A nanobody against a DUF6968 protein, one mutant at a time

The surface this nanobody covers on its target, a DUF6968 domain-containing protein, is mostly a loop and the side of a neighboring helix. Both offer hydrophobic side chains with charged ones close by. Every structure and binding outcome here is a computer prediction, and none is a measurement.

The target sequence: MKRDEYVSIRKLSGVRGSGEAVDITVAVGIPYRDEKMDSWACPVKAEGLFKKLADQHGIDSWQAFRLCQKLVVSLLHDFLDKGGKLYIFGEDKEMTYEEIEEFF

The starting nanobody: QVQLVESGGGLVQPGGSLRLSCAASGFTFRDANMNWYRQVPGQGLEWVTSIDFFGLTDYADSVKGRFTVSRDNPKSTVSLQMNSLKPEDTGVYYCMAIEPGSKPKLHWGQGTQVTVSS

Computed backbone of the complex, before any changes:
Amino acid sequence: MKRDEYVSIRKLSGVRGSGEAVDITVAVGIPYRDEKMDSWACPVKAEGLFKKLADQHGIDSWQAFRLCQKLVVSLLHDFLDKGGKLYIFGEDKEMTYEEIEEFF
Amino acid sequence: QVQLVESGGGLVQPGGSLRLSCAASGFTFRDANMNWYRQVPGQGLEWVTSIDFFGLTDYADSVKGRFTVSRDNPKSTVSLQMNSLKPEDTGVYYCMAIEPGSKPKLHWGQGTQVTVSS
Repeated sequence: MKRDEYVSIRKLSGVRGSGEAVDITVAVGIPYRDEKMDSWACPVKAEGLFKKLADQHGIDSWQAFRLCQKLVVSLLHDFLDKGGKLYIFGEDKEMTYEEIEEFF
Repeated sequence: QVQLVESGGGLVQPGGSLRLSCAASGFTFRDANMNWYRQVPGQGLEWVTSIDFFGLTDYADSVKGRFTVSRDNPKSTVSLQMNSLKPEDTGVYYCMAIEPGSKPKLHWGQGTQVTVSS
């Protein structure tokens, strides 16, 4: 299915403000034309944090994809805002807000 | 100081109805895309429905036909009418706003409990 095909995937390790460890996979999929909404839509996921995220809608495939990337950054920043810590999967170095913006 | 305050949750029998409301302040409501998410016990947050800045709605398959989202821009509120409720709909319902911009900002409410007794 086209919503299960992802083109940009990254794994992270997280620790919630509570101390709970969570493995996080963020991914952005292939933009598609949504005839019902007369827009382009792009799937996005943040496994570990969300069971399901809404597809992001844009004027064209470029914007829809870009909105998914921006959402991912916003979700990861929100995780930090709530007291969480993030690491590139398998690494000890804690990611900063700026590093998240640069890499996602 | 952005606030999203949900209300209208409660205990209801299967087949019943509830209407949730989310009052927003501290940002330009009419420009924001509004969302409802729910936290089901033992599961992560699950998208339920969205209503974007020009009023276009979308629904998760599990609630389509039973739930209706609406917004009232003059009152800065978004509402969720939930009909034909099932035990599976039990959870904490969160209002979430996405402010547009170069760096979209997410705002979450505190949540309101919905319990559908089985």

Numbering runs sequentially along each chain, with no antibody scheme. The nanobody's framework residues Y37, Q43, L45, E46 and W47 meet the target loop from F50 to A54, while framework W108 touches target F50 and D78. CDR3 lies along the helix, and CDR2 reaches target M37. All substitutions are in the nanobody, and each mutant is built on the running best and compared with it.

The first mutant is L56→K, at a CDR2 leucine that packs against target M37. Introduce it and what you get is a predicted decline in binding. The model cannot place this mutant confidently. Lysine may simply be a poorer partner for methionine than leucine is.

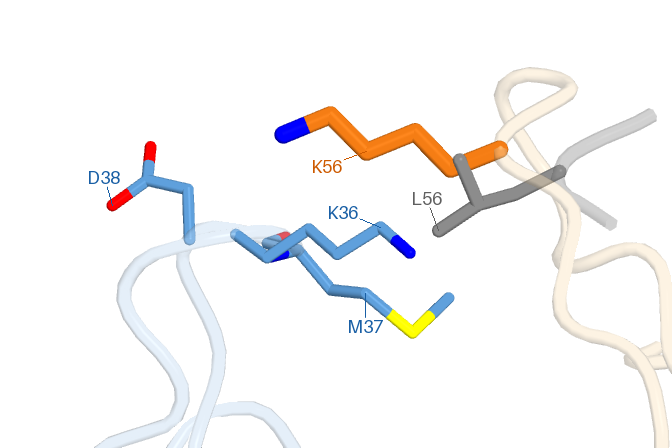
Nanobody L56→K near target K36, M37 and D38, with the old side chain gray, the new one orange and target residues blue. In every panel, a dashed line is a polar contact in that particular model; the text follows the consensus of the predictions, so the two can differ.

In CDR3, L106 rests on L71, S74 and L75 of the target helix. L106→N is likely a large setback. No reliable pose emerges, plausibly because a polar amide is poorly suited to covering leucines.

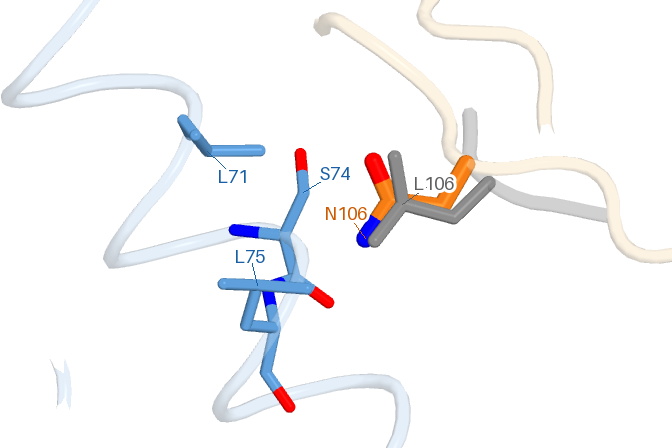
L106→N beside target L71, S74 and L75.

Next come S50→A, S102→A and P104→A together. The serines only graze target A54 and K70 respectively, while P104 packs on K70 and makes a backbone hydrogen bond to target S74. What this variant does to predicted binding is reduce it sharply. Its pose is uncertain, and no single alanine can be blamed.

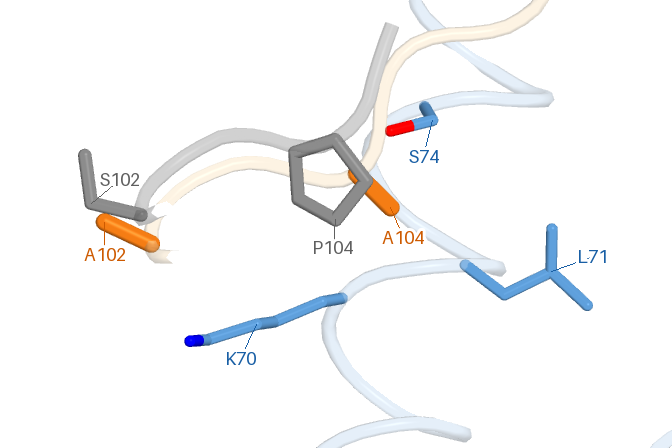
P104→A and S102→A near target K70, L71 and S74.

S50→D and S102→Y change the same lightly engaged serines, joined by L106→I on the target helix. In this binder, the combination reduces modelled binding, with no dependable pose. Isoleucine keeps the hydrophobic character but branches nearer the backbone, which could matter, though the other substitutions cloud the reading.

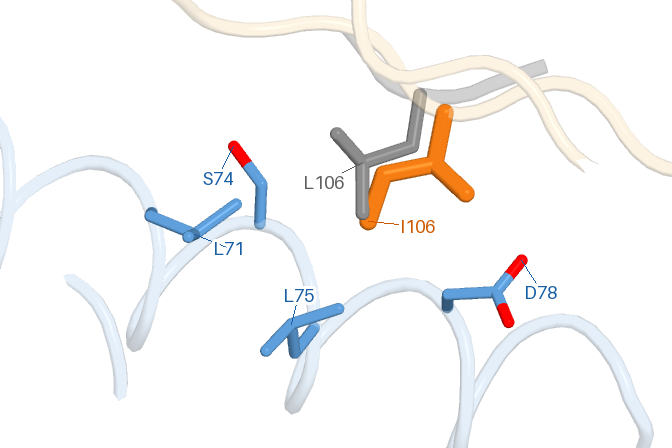
L106→I beside target L71, S74, L75 and D78.

Another mutant combines D58→R, at a CDR2 residue that brushes target M37 and H57, with S102→R and L106→F along the helix. Here's what the set does: it greatly lowers predicted affinity. The pose is unresolved, and either the added positive charge or the bulky ring could be responsible.

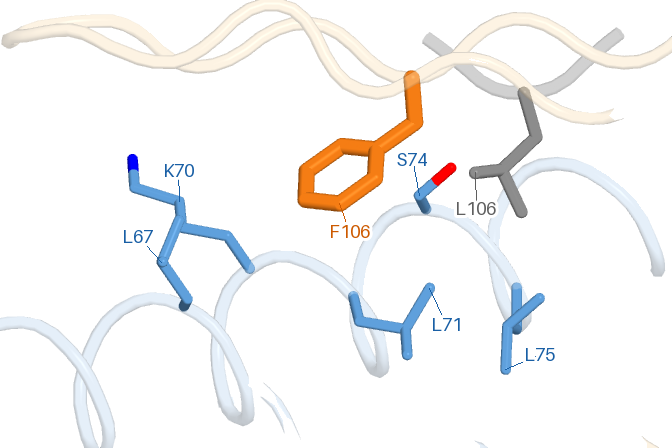
L106→F among target L67, K70, L71, S74 and L75.

L106→F alone changes just the leucine lying on target L71, S74 and L75. Introduce it and you get a steep decline in computed binding, again without a trustworthy pose. The ring is enough to do damage without the arginines, which suggests that shape matters here as well as hydrophobicity.

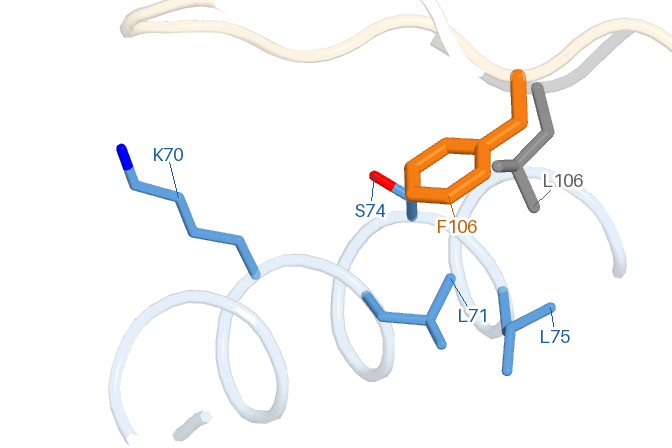
L106→F laid onto the earlier design's pose, with target K70, L71, S74 and L75.

D58→F, P104→L and L106→Q alter the light touch on target M37 and H57 along with the proline and leucine on the helix. Together they are likely a setback. The model finds no convincing placement. Polar glutamine at 106 is a suspect, given the asparagine result, but it is not isolated.

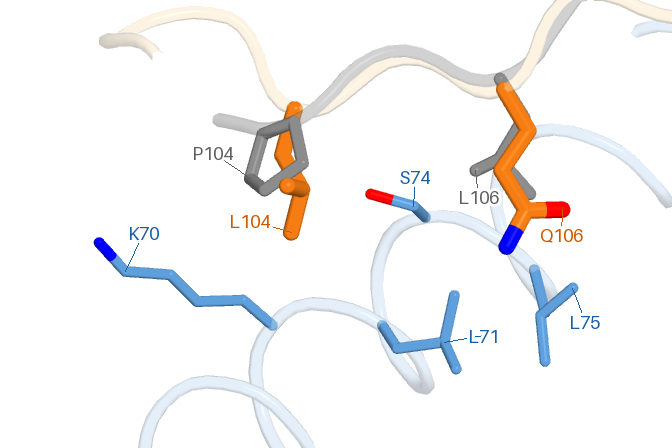
P104→L and L106→Q laid onto the earlier design's pose, with target K70, L71, S74 and L75.

The next mutant carries D58→Y, P100→E and K103→R. D58 skims target M37 and H57, P100 has no consistent partner, and K103 forms a salt bridge with target E101. What this variant does to predicted binding is improve it greatly, and it becomes the running best. Y58 packs on M37 and H57, R103 keeps the salt bridge and also packs against target E101, and E100 makes no steady contact. The added packing may help, but the credit cannot be divided.

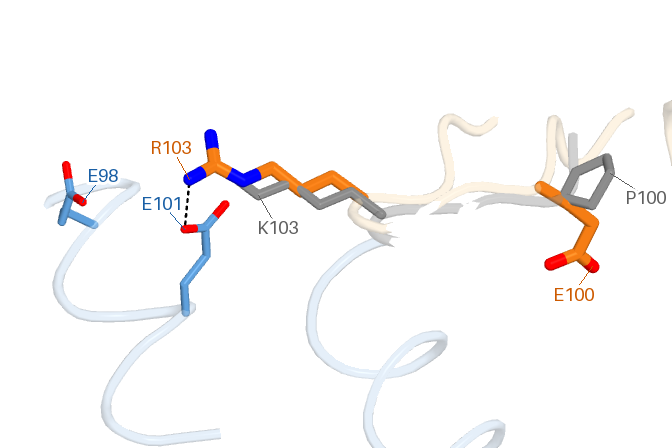
K103→R and P100→E, with target E98 and E101.

On this new background, L56 only grazes target M37, and L56→K is tried again. In this binder, it reduces modelled binding. The lysine packs on M37 and hydrogen-bonds to its backbone, but the pose shifts. The new contacts may come at the expense of the overall fit.

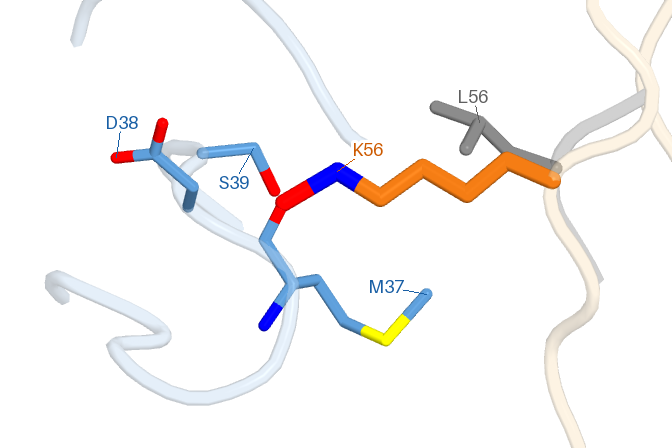
L56→K near target M37, D38 and S39.

I98, in CDR3, just reaches target L71. Here's what I98→M does: it raises predicted affinity, and the mutant becomes the running best. Methionine packs against L71, probably because its longer, flexible side chain spans a gap that isoleucine leaves open.

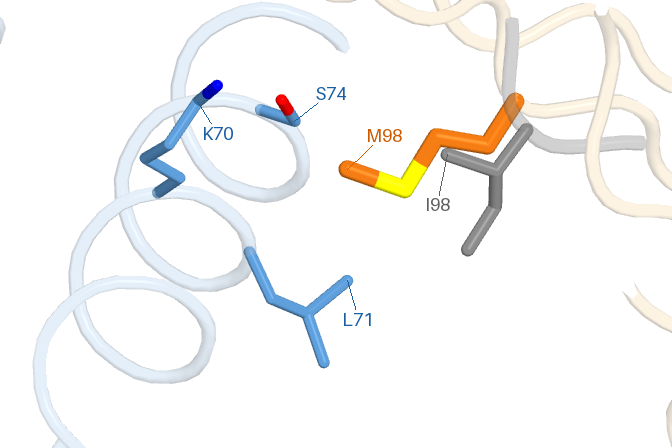
I98→M beside target K70, L71 and S74.

The nanobody's G101 hydrogen-bonds through its backbone to target K70. Introduce G101→F and you get a large decline in computed binding. The phenylalanine finds no steady partner. Nanobody M98 now packs on K70, the backbones of E99 and E100 bond to it, and L106 loses a contact with target D78. CDR3 seems to rearrange around a ring that has nothing to cover.

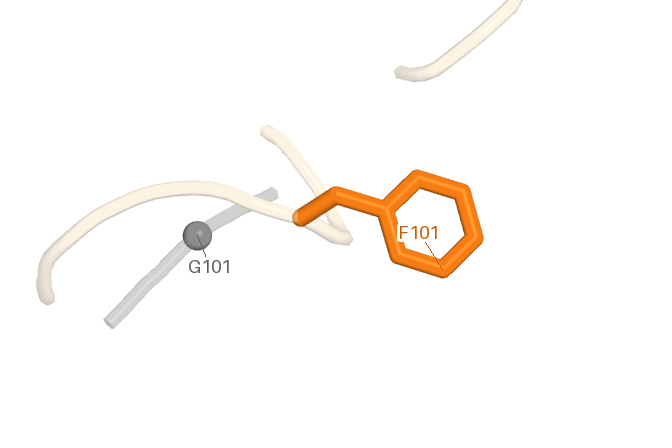
G101→F, with no target residue close enough to be drawn.

In the running best, L106 packs on target S74, L75 and D78. L106→W is likely a major setback. No confident pose results, and as with phenylalanine, the side chain is probably too bulky to sit against the helix.

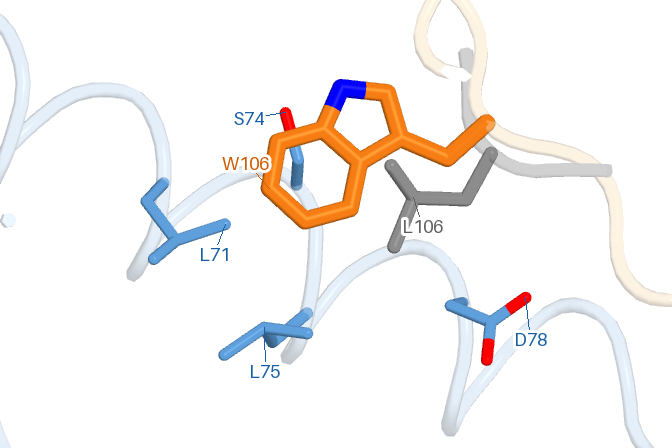
L106→W laid onto the earlier design's pose, with target L71, S74, L75 and D78.

Y58→D restores the original aspartate where tyrosine packs on target M37 and H57. What this does to predicted binding is essentially nothing, so Y58 stays. Aspartate still packs on M37 and hydrogen-bonds to H57. The ring appears dispensable here, which hints that the earlier gain owed more to P100→E, K103→R or both.

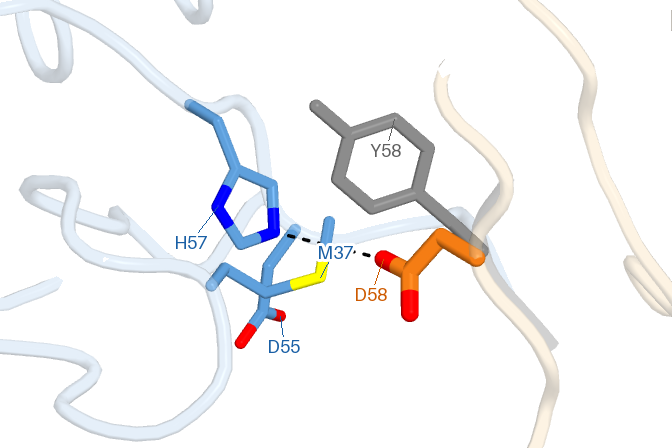
Y58→D near target M37, D55 and H57.

G101→E replaces the glycine whose backbone bonds to target K70. In this binder, it leaves modelled binding about the same, and glycine is kept. The glutamate only brushes K70, while framework L45 gains a backbone hydrogen bond with target K52. Glycine is evidently not essential, and a charged side chain may tolerate exposure better than phenylalanine does.

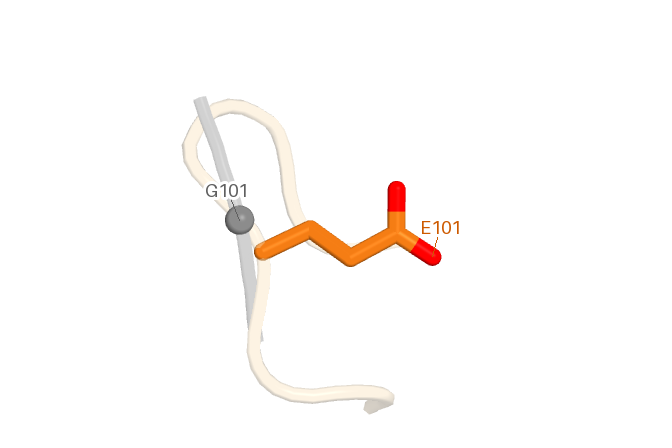
G101→E, with no target residue near enough to be shown.

L56→V, R103→N and P104→L arrive together, changing the faint contact with target M37, the salt bridge to target E101 and the proline on target K70 and S74. Here's what they do: they lower predicted affinity sharply. The pose is uncertain. Asparagine cannot form the salt bridge, a possible cause that this mutant does not single out.

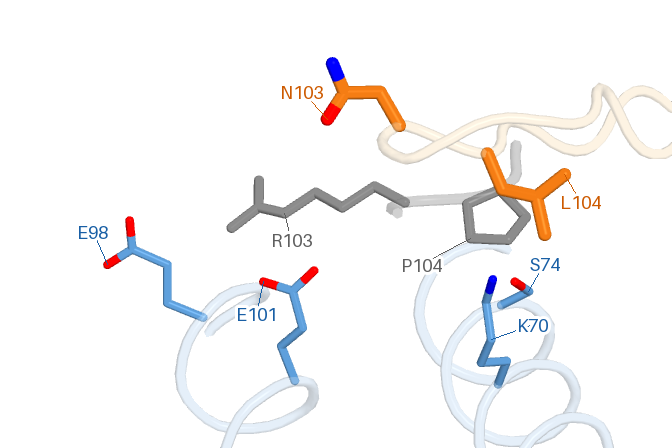
P104→L and R103→N laid onto the earlier design's pose, with target K70, S74, E98 and E101.

P104 packs on target K70 and bonds through its backbone to target S74. Introduce P104→K and you get a large drop in computed binding. The lysine only skims target L67 and S74, and neighboring R103 loses its salt bridge. A positive charge beside target K70 may push this part of CDR3 out of place.

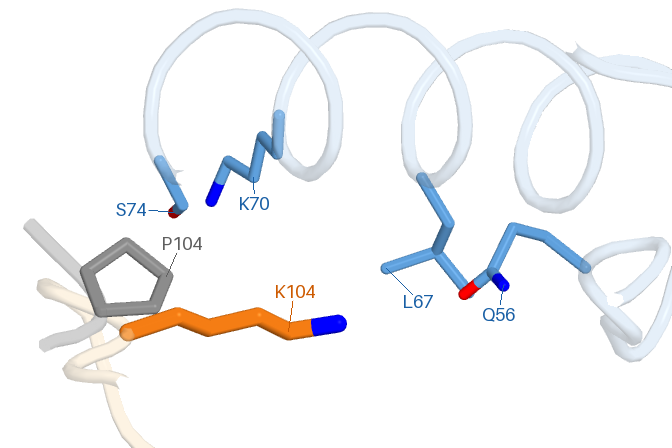
P104→K near target Q56, L67, K70 and S74.

Another mutant joins L56→F and Y58→N, on the patch around target M37 and H57, with G101→N at the backbone bond to target K70. The set is likely a big setback. F56 still only grazes M37, N58 packs on M37 and bonds to H57, and N101 only brushes K70. Much the same contacts were tolerated with D58 and with glutamate at 101, so they do not explain the loss.

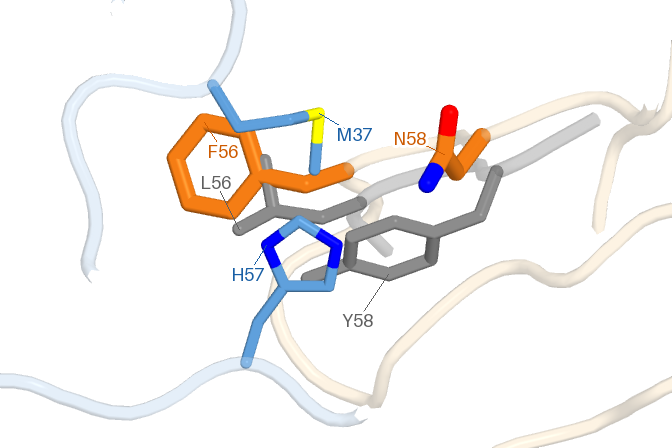
Y58→N and L56→F beside target M37 and H57.

S102→N, R103→P and L106→F change a serine that now brushes target E101, the arginine paired with that glutamate, and the leucine on the helix. What this variant does to predicted binding is reduce it greatly, leaving no reliable pose. Proline removes the positive charge, and L106→F has already proved costly alone in the starting design.

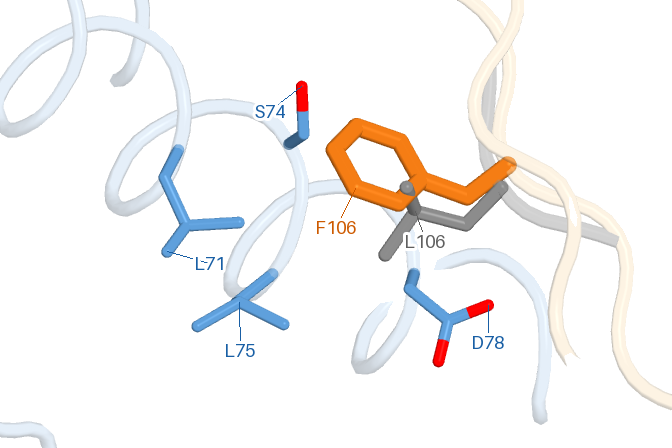
L106→F laid onto the earlier design's pose, beside target L71, S74, L75 and D78.

P104→L on its own replaces the proline that rests on target K70 and bonds to target S74. In this binder, it boosts modelled binding and becomes the running best. Leucine keeps both contacts and adds packing on target L71, probably by offering more hydrophobic reach without lysine's charge. Elsewhere, nanobody Y37 bonds to the backbone of target A54, E100 packs on target L67, and L106 trades target D78 for L71, which M98 releases. The earlier mutants containing P104→L probably suffered from their other substitutions or their different backgrounds.

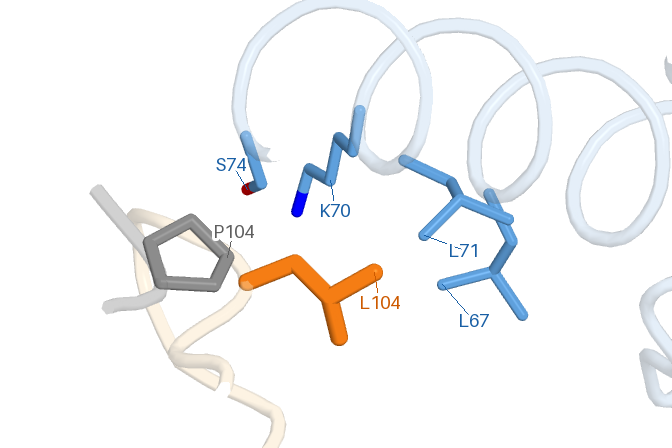
P104→L among target L67, K70, L71 and S74.

That mutant is the best overall, carrying D58→Y, I98→M, P100→E, K103→R and P104→L. Its modelled interface is confident, and it is predicted to bind far better than the starting nanobody.

The final sequence: QVQLVESGGGLVQPGGSLRLSCAASGFTFRDANMNWYRQVPGQGLEWVTSIDFFGLTYYADSVKGRFTVSRDNPKSTVSLQMNSLKPEDTGVYYCMAMEEGSRLKLHWGQGTQVTVSS

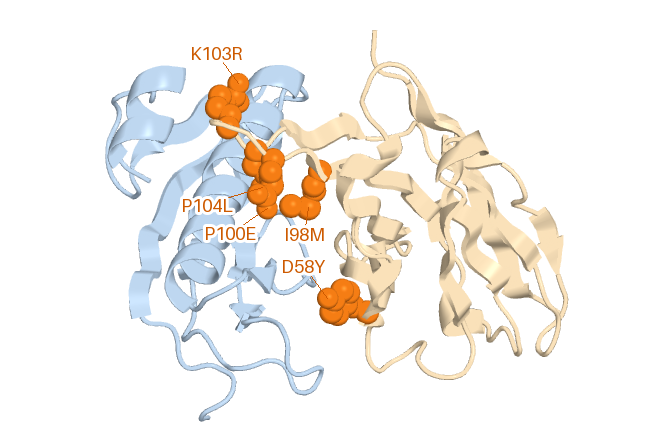
The final complex, with the target pale blue, the nanobody pale orange and side chains that differ from the start as orange spheres.

The predictions favor a binder that covers the target helix around K70, L71, S74 and L75 with nonpolar, nonaromatic side chains. That means leucine at nanobody position 106, where asparagine, phenylalanine and tryptophan each fare badly, and leucine at 104, where lysine should be avoided. Methionine at 98 helps when introduced, although its packing on target L71 does not last. Arginine at 103 and glutamate at 100 are worth keeping as a pair, since their effects were never separated and R103's salt bridge is not a steady feature of the final model.

At the edges, the predictions allow tyrosine or aspartate at 58 and glycine or glutamate at 101, but disfavor lysine at 56 and phenylalanine at 101. The rest of the modelled interface belongs to framework Y37, Q43, L45, E46, W47 and W108, which were never varied. They supply hydrophobic packing on target F50 and L53, backbone hydrogen bonds along the target loop, and polar partners for target K51 and D78.